The starting design is a 67-residue minibinder directed at an ImmA/IrrE family metallo-endopeptidase from Nocardioidaceae.

Target sequence: MTRDRLMEVFNHCADLGIEVEWAHLGEYVRGGYEWRSGRIYLSLLLTAAQAVSTLVHELGHHKFGDRCTDPIAERRAWEYGAAFLINPEEYREAERLVGHHASALAIELGVTPKLIEAWRRWWQTRGHLLTDLQLGAGEGQ

Starting binder sequence: RRFLDYRGASLSEVAESLIEEFGVEVEVVEEGLVVRARISPRFISTIRAPKSDAGIEALLRILRALQ

A model of the two together, with the target as the first chain:
């Protein structure tokens, strides 16, 4: 459930000493990362799925110490957030239940389609390598 | 549903209603309300809402979703 995911990420923020503030950010801004303070901002206007997806994206900026937005930093933050929130087992189970369409997976996992797309990019470039190393050579199902 | 009539109410009246309904800490500031809500046993989040009907409505939506 999206609420349970959101609480899980809030607890992670607490462990890291990261403050999260909900604020009016304008109609078109979903979130922000203030690098001087390390604070994360979430728009007052977000749905629950948008909130958790935006939060983990901003957590990616915190992870990498980003000070400005550029396409590389944004892509990296999205992939970090997706990999942080959605483990491969959860993703595979969601695919089994609802199929491969990003919109259906987003609903099933309680996130946005953009986060699903970032997860797929992460998986294709890095995530399968971690799974292979953890499972050892030749183990498949 | 208990209706909080935030339209026409002063910010102080809204703050008192929020404390009563949600058990949150509320500070009235020049630009609106600053609400500190316990999200989990380990985490308190800040909600900064402007003094507009839309800002107060968004504040209420977030607080209800977090209960």
């Amino acid at each position: 459930m999206t609420r349970d995911r959101l609480m899980e990420v809030f607890n992670h923020c607490a462990d890291l000493g990261i403050e999260v503030e909900w604020a009016h950010l304008g109609e078109y801004v979903r979130g922000g990362y203030e690098w001087r303070s390390g604070r994360i901002y979430l728009s007052l206007l977000l749905t629950a799925a948008q909130a958790v997806s935006t939060l983990v994206h901003e957590l990616g900026h915190h992870k990498f110490g980003d000070r400005c937005t550029d396409p590389i930093a944004e892509r990296r933050a999205w992939e970090y957030g997706a990999a942080f929130l959605i483990n491969p087992e959860e993703y595979r189970e969601a695919e089994r239940l609802v199929g491969h369409h990003a919109s259906a997976l987003a609903i099933e996992l309680g996130v946005t389609p953009k986060l699903i797309e970032a997860w797929r990019r992460w998986w294709q470039t890095r995530g399968h390598l971690l799974t292979d190393l953890q499972l050892g050579a030749g183990e498949g199902q | 549903r208990r209706f909080l009539d935030y339209r026409g109410a002063s910010l102080s009246e809204v703050a008192e209603s929020l404390i009563e309904e949600f058990g949150v800490e509320v500070e009235v500031v020049e630009e609106g309300l600053v609400v500190r809500a316990r999200i989990s046993p380990r985490f308190i989040s800040t909600i900064r809402a402007p003094k507009s009907d839309a800002g107060i409505e968004a504040l209420l939506r977030i607080l209800r979703a977090l209960q």

All structures and effects here are computed, so each outcome rests on a prediction and not on an assay.

The binder's third strand pairs with a target strand, with binder Thr46 and Arg48 making backbone hydrogen bonds along target Val20 to Trp22. Binder Ser45, Ile47 and Ile62 gather around target Trp22, while binder Ile39, Ser40, Arg42 and Phe43 meet a target helix from Met7 to Asp15. The binder's second helix rests against the target loop that carries Leu44.

## Round 1: S45A+I47P+I62Q

In silico, S45A+I47P+I62Q should sharply lower affinity for the target. In the starting design, binder Ser45 hydrogen-bonds to target Val20 and Trp22, Ile47 packs against Trp22, and Ile62 touches both Trp22 and Leu44. The variant cannot be placed reliably, so its contacts are unknown. Proline may disrupt the strand and glutamine may suit the nonpolar patch poorly, but their effects cannot be separated. The starting design remains the baseline.

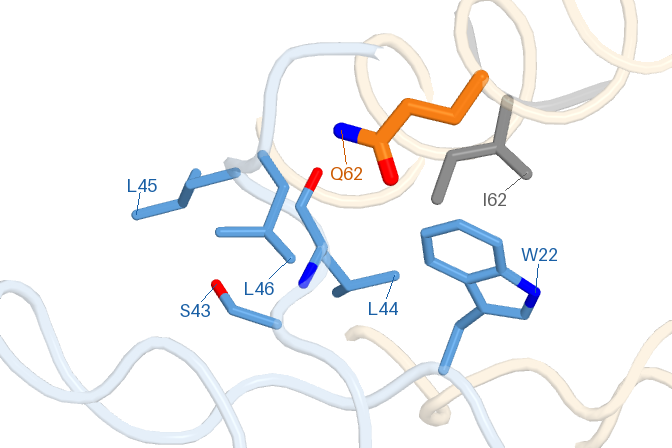
I62Q, with the variant laid onto the earlier pose, showing the old side chain in gray, the new one in orange, and target residues including Trp22 and Leu44 in blue. Only one of the repeated predictions is pictured each time, with dashes for its possible hydrogen bonds; some don't hold up in repeat predictions, and the text doesn't count them.

## Round 2: R61Y

Bearing the R61Y substitution, the binder is predicted to bind the target much less strongly. Arg61, in the binder's second helix, only grazes target Leu44 and Leu45, yet the tyrosine variant has no dependable binding position. Such light contact does not explain the loss, although a rigid aromatic ring may fit badly beside this loop. The baseline is unchanged.

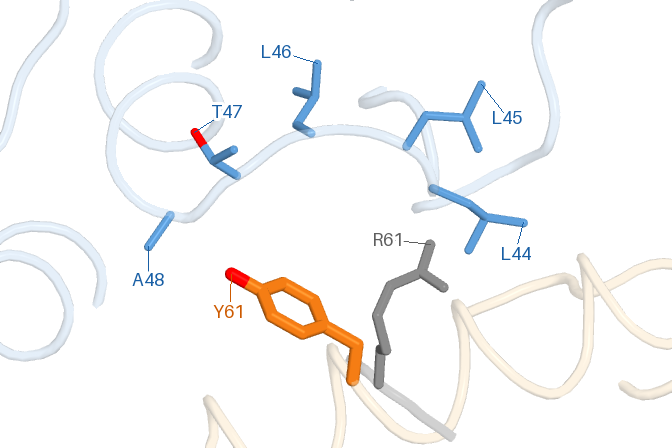
R61Y beside target residues Leu44 to Ala48.

## Round 3: S40T+R42I+I62Y

S40T+R42I+I62Y versus the baseline: far weaker predicted binding. Before the change, binder Ser40 hydrogen-bonds to target Asn11, Arg42 forms a salt bridge with target Asp15, and Ile62 lies against target Trp22 and Leu44. The variant's placement is uncertain. Crowding by the larger tyrosine is one possible cause, but no substitution is tested alone, and the set is discarded.

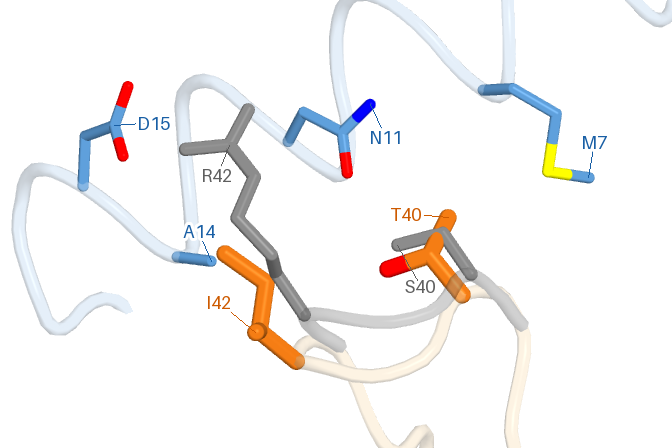
R42I and S40T, overlaid on the earlier pose, with target Met7, Asn11, Ala14 and Asp15.

## Round 4: A65I

In silico, A65I should raise affinity for the target. Ala65, near the end of the binder's second helix, hardly reaches target Arg3. Isoleucine packs against target Ala48, and binder Arg61 gains a hydrogen bond to the backbone of target Leu46. The larger side chain may settle the helix against this region, so the benefit need not come from the Ala48 contact itself. A65I enters the baseline.

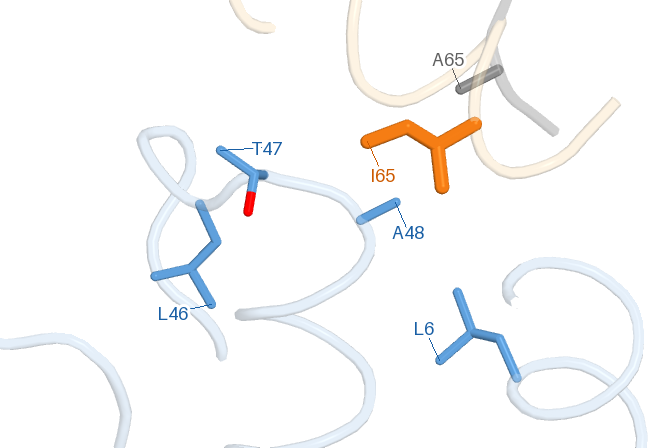
A65I with target Leu6, Leu46, Thr47 and Ala48.

## Round 5: L66K

With L66K, the binder is expected to bind much less strongly. Binder Leu66, in the second helix, rests on target Phe10, whereas lysine lies against Met7. Binder Ile65 also shifts from target Ala48 to Leu6, and Ser40 picks up contact with Met7. A charged side chain is probably a poor replacement for leucine against an aromatic ring, and the new contacts do not appear to compensate. Leu66 stays.

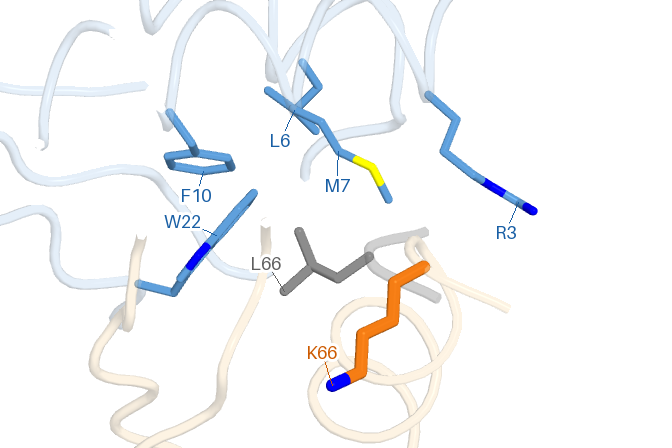
L66K among target Arg3, Leu6, Met7, Phe10 and Trp22.

## Round 6: R42L+F43L+R48L

R42L+F43L+R48L versus the baseline: much weaker computed binding. In the baseline, binder Arg42 and Arg48 form salt bridges with target Asp15 and Glu21, and Phe43 nestles among target Phe10, Cys13, Ala14 and Val20. No trustworthy pose emerges for the variant. Leucine cannot form either salt bridge and offers less surface than phenylalanine, and any of these losses could contribute. None of the substitutions is kept.

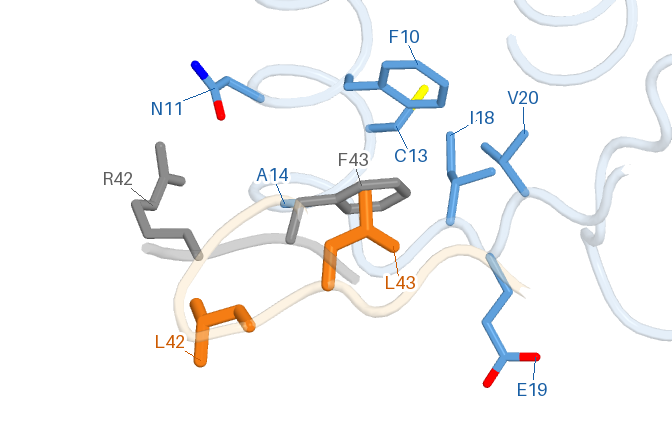
F43L and R42L near target Phe10, Asn11, Cys13, Ala14 and Val20.

## Round 7: S45T

In silico, S45T should increase affinity for the target. Ser45, on the binder's third strand, hydrogen-bonds to target Trp22 and the backbone of Val20. Threonine preserves both bonds and also packs against Trp22. Its extra methyl group likely adds nonpolar contact without displacing the hydroxyl, and its branched shape generally suits a strand. S45T joins A65I in the baseline.

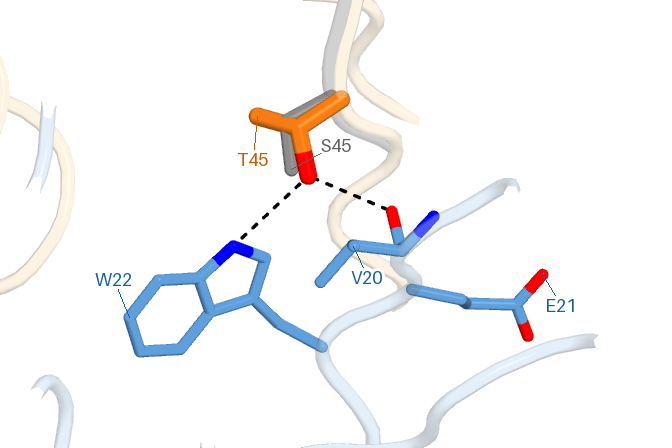
S45T alongside target Val20, Glu21 and Trp22.

## Round 8: I39V+S40T+D53P

Bearing I39V+S40T+D53P, the binder is predicted to bind more strongly. On its second strand, Val39 keeps the contacts that isoleucine makes with target Met7 and Phe10. Thr40 retains serine's hydrogen bond to target Asn11 and adds packing against Met7 and Asn11. Binder position 53, in the second helix, has no consistent target contact before or after, and Arg48 loses its packing against target Glu21 but keeps the salt bridge.

Threonine's added packing is a plausible source of the gain, though valine or an effect of proline on the fold could also matter. All three are carried forward.

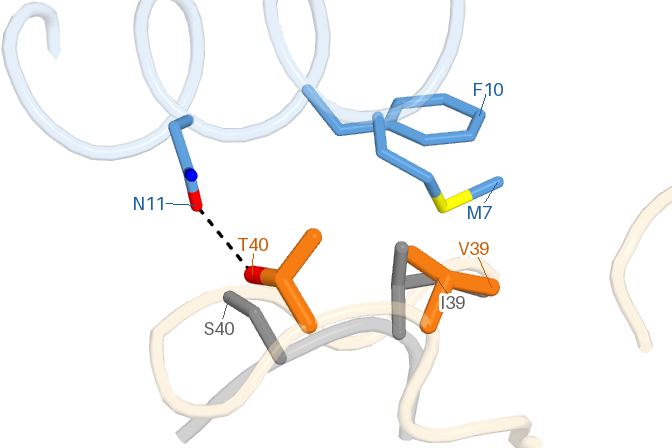
I39V and S40T facing target Met7, Phe10 and Asn11.

## Round 9: R61A

R61A versus the baseline: about equivalent in predicted binding. Binder Arg61 hydrogen-bonds to the backbone of target Leu44 and Leu46, while alanine makes no lasting contact. Binder Ile65 gains packing against target Thr47. The arginine's bonds thus seem dispensable or easily offset, which suggests that the loss in round 2 comes from introducing tyrosine. The baseline keeps Arg61.

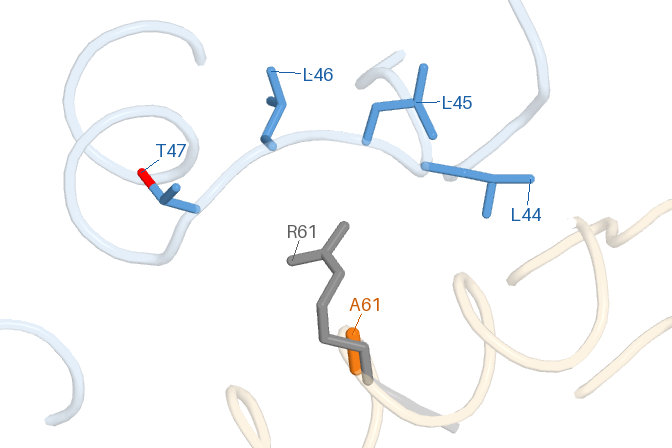
R61A beside the target loop from Leu44 to Thr47.

## Round 10: P50K

In silico, P50K should leave affinity essentially unaltered. Pro50, on the binder's third strand, brushes target His24 and Leu44. Lysine packs against His24 and forms a backbone hydrogen bond with it. These additions bring no clear benefit, perhaps because giving up proline's rigidity offsets them. The substitution is not adopted.

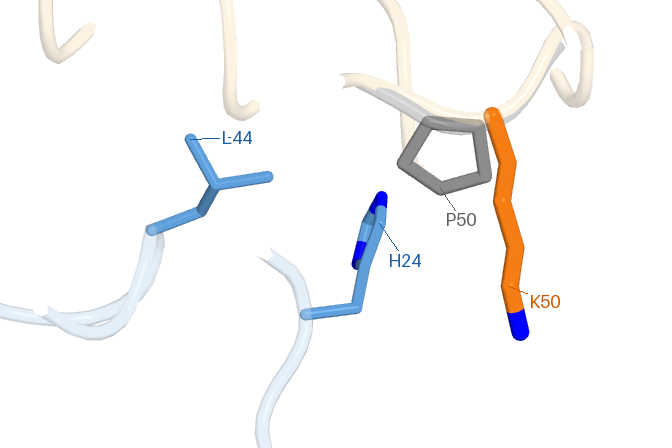
P50K with target His24 and Leu44.

## Round 11: V39F+F43N+I65R

Carrying V39F+F43N+I65R, the binder is modelled as binding far less strongly. Binder Phe39 touches target Met7 but loses Phe10, and Asn43 keeps Phe10 and Ala14 but loses Cys13 and Val20. Arg65, like isoleucine, meets target Ala48. Elsewhere, binder Thr40 and Arg42 lose their packing against Met7 and Ala14, respectively, and Thr45 loses its hydrogen bond to Trp22. The pattern suggests a poorer fit along the target helix, without identifying a single cause. The baseline stands.

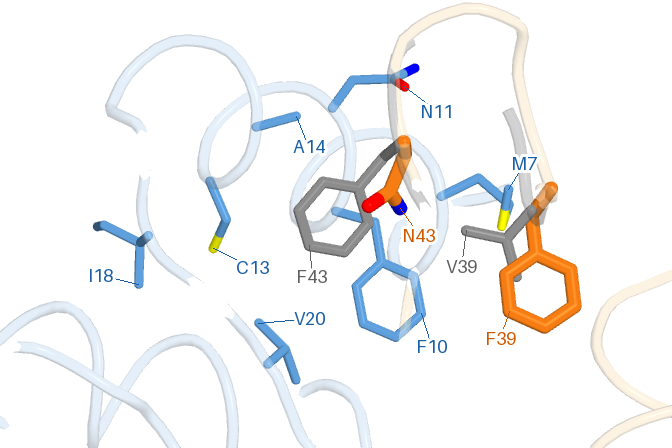
F43N and V39F near target Met7, Phe10, Cys13, Ala14 and Val20.

## Round 12: V39I+T40V+L66Q

V39I+T40V+L66Q versus the baseline: far weaker expected binding. Binder Ile39 contacts target Met7 and Phe10 just as valine does. Val40 still touches Met7, but it lacks a hydroxyl and loses both the hydrogen bond and the packing with target Asn11. Gln66 leaves target Phe10 and only skims Arg3 and Met7.

Binder Arg42 gains a hydrogen bond to Asn11, and Ile65 trades target Ala48 for Leu6 and a backbone hydrogen bond to Arg3. The resemblance to round 5 points toward polarity at position 66, although the missing hydroxyl may share responsibility. The set is dropped.

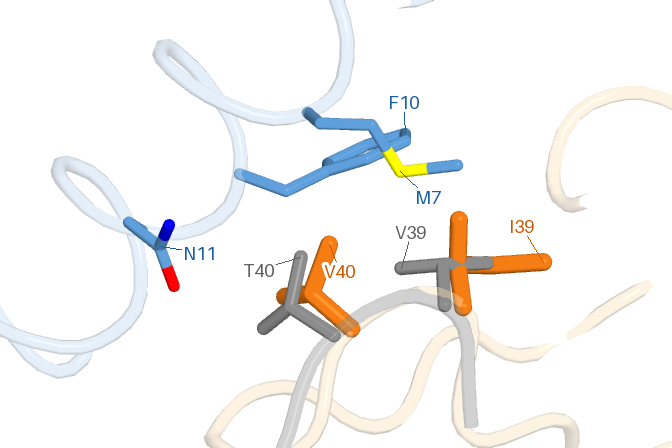
T40V and V39I facing target Met7, Phe10 and Asn11.

## Round 13: L66M

In silico, L66M should not appreciably alter affinity. Binder Met66 preserves leucine's contact with target Phe10, adding packing against Met7 and a backbone hydrogen bond to Arg3. Set beside the lysine and glutamine variants, this suggests that nonpolar contact with Phe10 matters more than the extra interactions. Leu66 remains in the baseline.

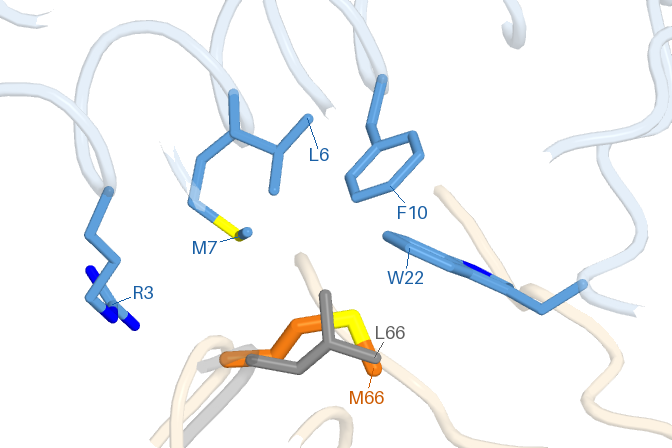
L66M among target Arg3, Leu6, Met7, Phe10 and Trp22.

## Round 14: R42L+I62L+I65D

Bearing R42L+I62L+I65D, the binder is predicted to bind with roughly unchanged strength. Binder Leu42 touches target Asn11 in place of arginine's Ala14 contact and Asp15 salt bridge. Leu62 keeps target Trp22 but loses Leu44, and Asp65 gives up target Ala48 for a marginal contact with Arg3. The contacts do not explain why these losses are tolerated, especially given the gain from A65I. In this combination, at least, neither the salt bridge nor the Ala48 contact appears essential. The baseline is retained.

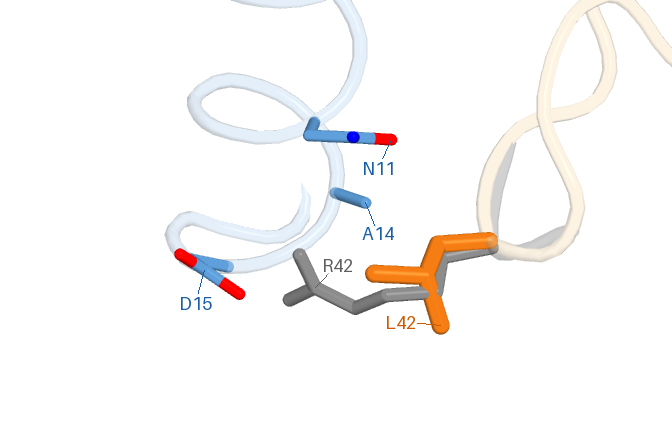
R42L with target Asn11, Ala14 and Asp15.

## Round 15: R42V+F43D+I65E

R42V+F43D+I65E versus the baseline: much weaker predicted binding. The substitutions replace the binder side chains that meet target Asp15, the patch around Phe10, and Ala48, and the resulting pose is too uncertain to assign contacts. Because round 14 tolerates similar chemistry at positions 42 and 65, the likeliest cause is the charged Asp43 facing a nonpolar patch, although it is not isolated. The variant is set aside.

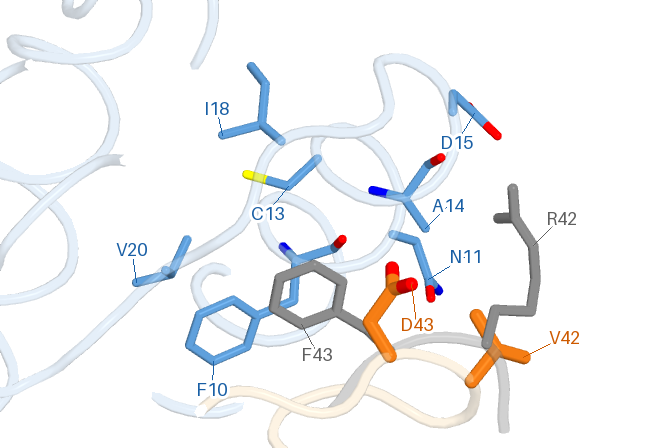
F43D and R42V, overlaid on the earlier pose, near target Phe10, Cys13, Ala14, Asp15 and Val20.

## Round 16: F43T+R48T+I62L

In silico, F43T+R48T+I62L should lower affinity for the target. Binder Thr43 makes only glancing contact with target Phe10, Asn11 and Ala14, in place of phenylalanine's broad packing. Thr48 keeps the backbone bond to target Trp22 but loses the Glu21 salt bridge, and Leu62 again holds Trp22 without Leu44. Binder Arg42 and Leu66 also lose their packing against Ala14 and Phe10, and Thr46 loses its backbone bond to Val20. An underfilled patch at position 43 may loosen its surroundings, though the lost salt bridge could contribute. The baseline does not change.

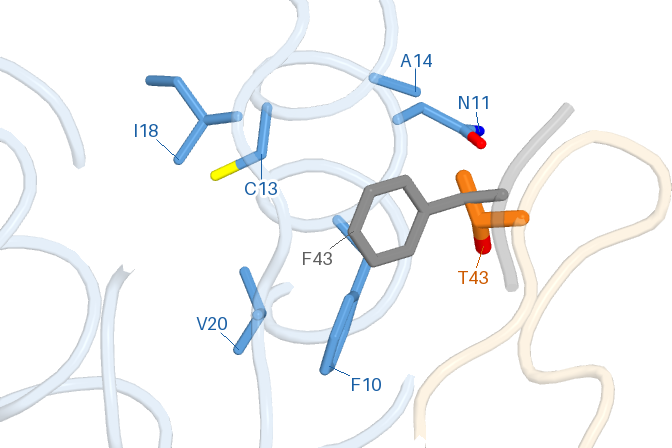
F43T near target Phe10, Asn11, Cys13, Ala14 and Val20.

## The resulting design

The best design is the baseline reached in round 8, which carries I39V+S40T+S45T+D53P+A65I. It is predicted to bind far more strongly than the starting design, and its interface is modelled with confidence.

Final binder sequence: RRFLDYRGASLSEVAESLIEEFGVEVEVVEEGLVVRARVTPRFITTIRAPKSPAGIEALLRILRILQ

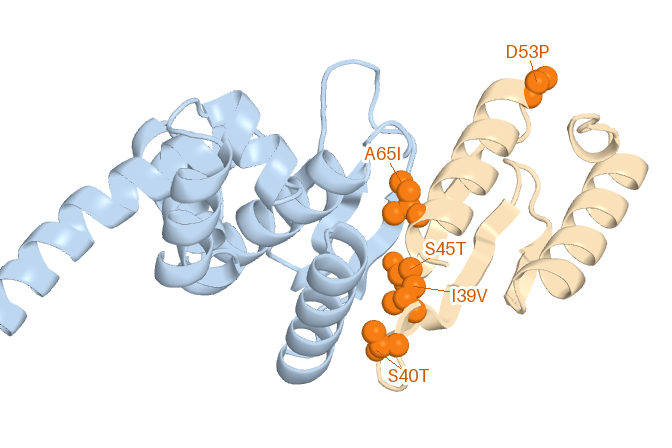
The whole final complex, with the target in pale blue, the binder in pale orange, and side chains that differ from the start as orange spheres.

## What the predictions favor

The predictions favor a binder that pairs its backbone with target Val20 and Trp22 through positions 46 and 48, and covers the neighboring nonpolar surface. Around target Phe10, they favor phenylalanine at binder position 43, leucine or methionine at 66, and valine or isoleucine at 39. Around target Trp22, the favored designs have isoleucine at binder position 47 and an aliphatic residue at 62. Threonine, which combines hydrogen bonding with packing, is preferred to serine at 45 and is part of a favorable combination at 40.

Isoleucine improves on alanine at binder position 65, although that position and Arg42 can be changed in at least one combination without clear cost. Extra hydrogen bonds from positions 50 and 61 offer little evident advantage. The clearest things to avoid are lysine at 66 and tyrosine at 61. Combined substitutions also argue, less directly, against replacing Phe43 with a smaller or polar residue, removing the hydroxyl at 40, or introducing phenylalanine at 39, proline at 47, glutamine or tyrosine at 62, or glutamine at 66.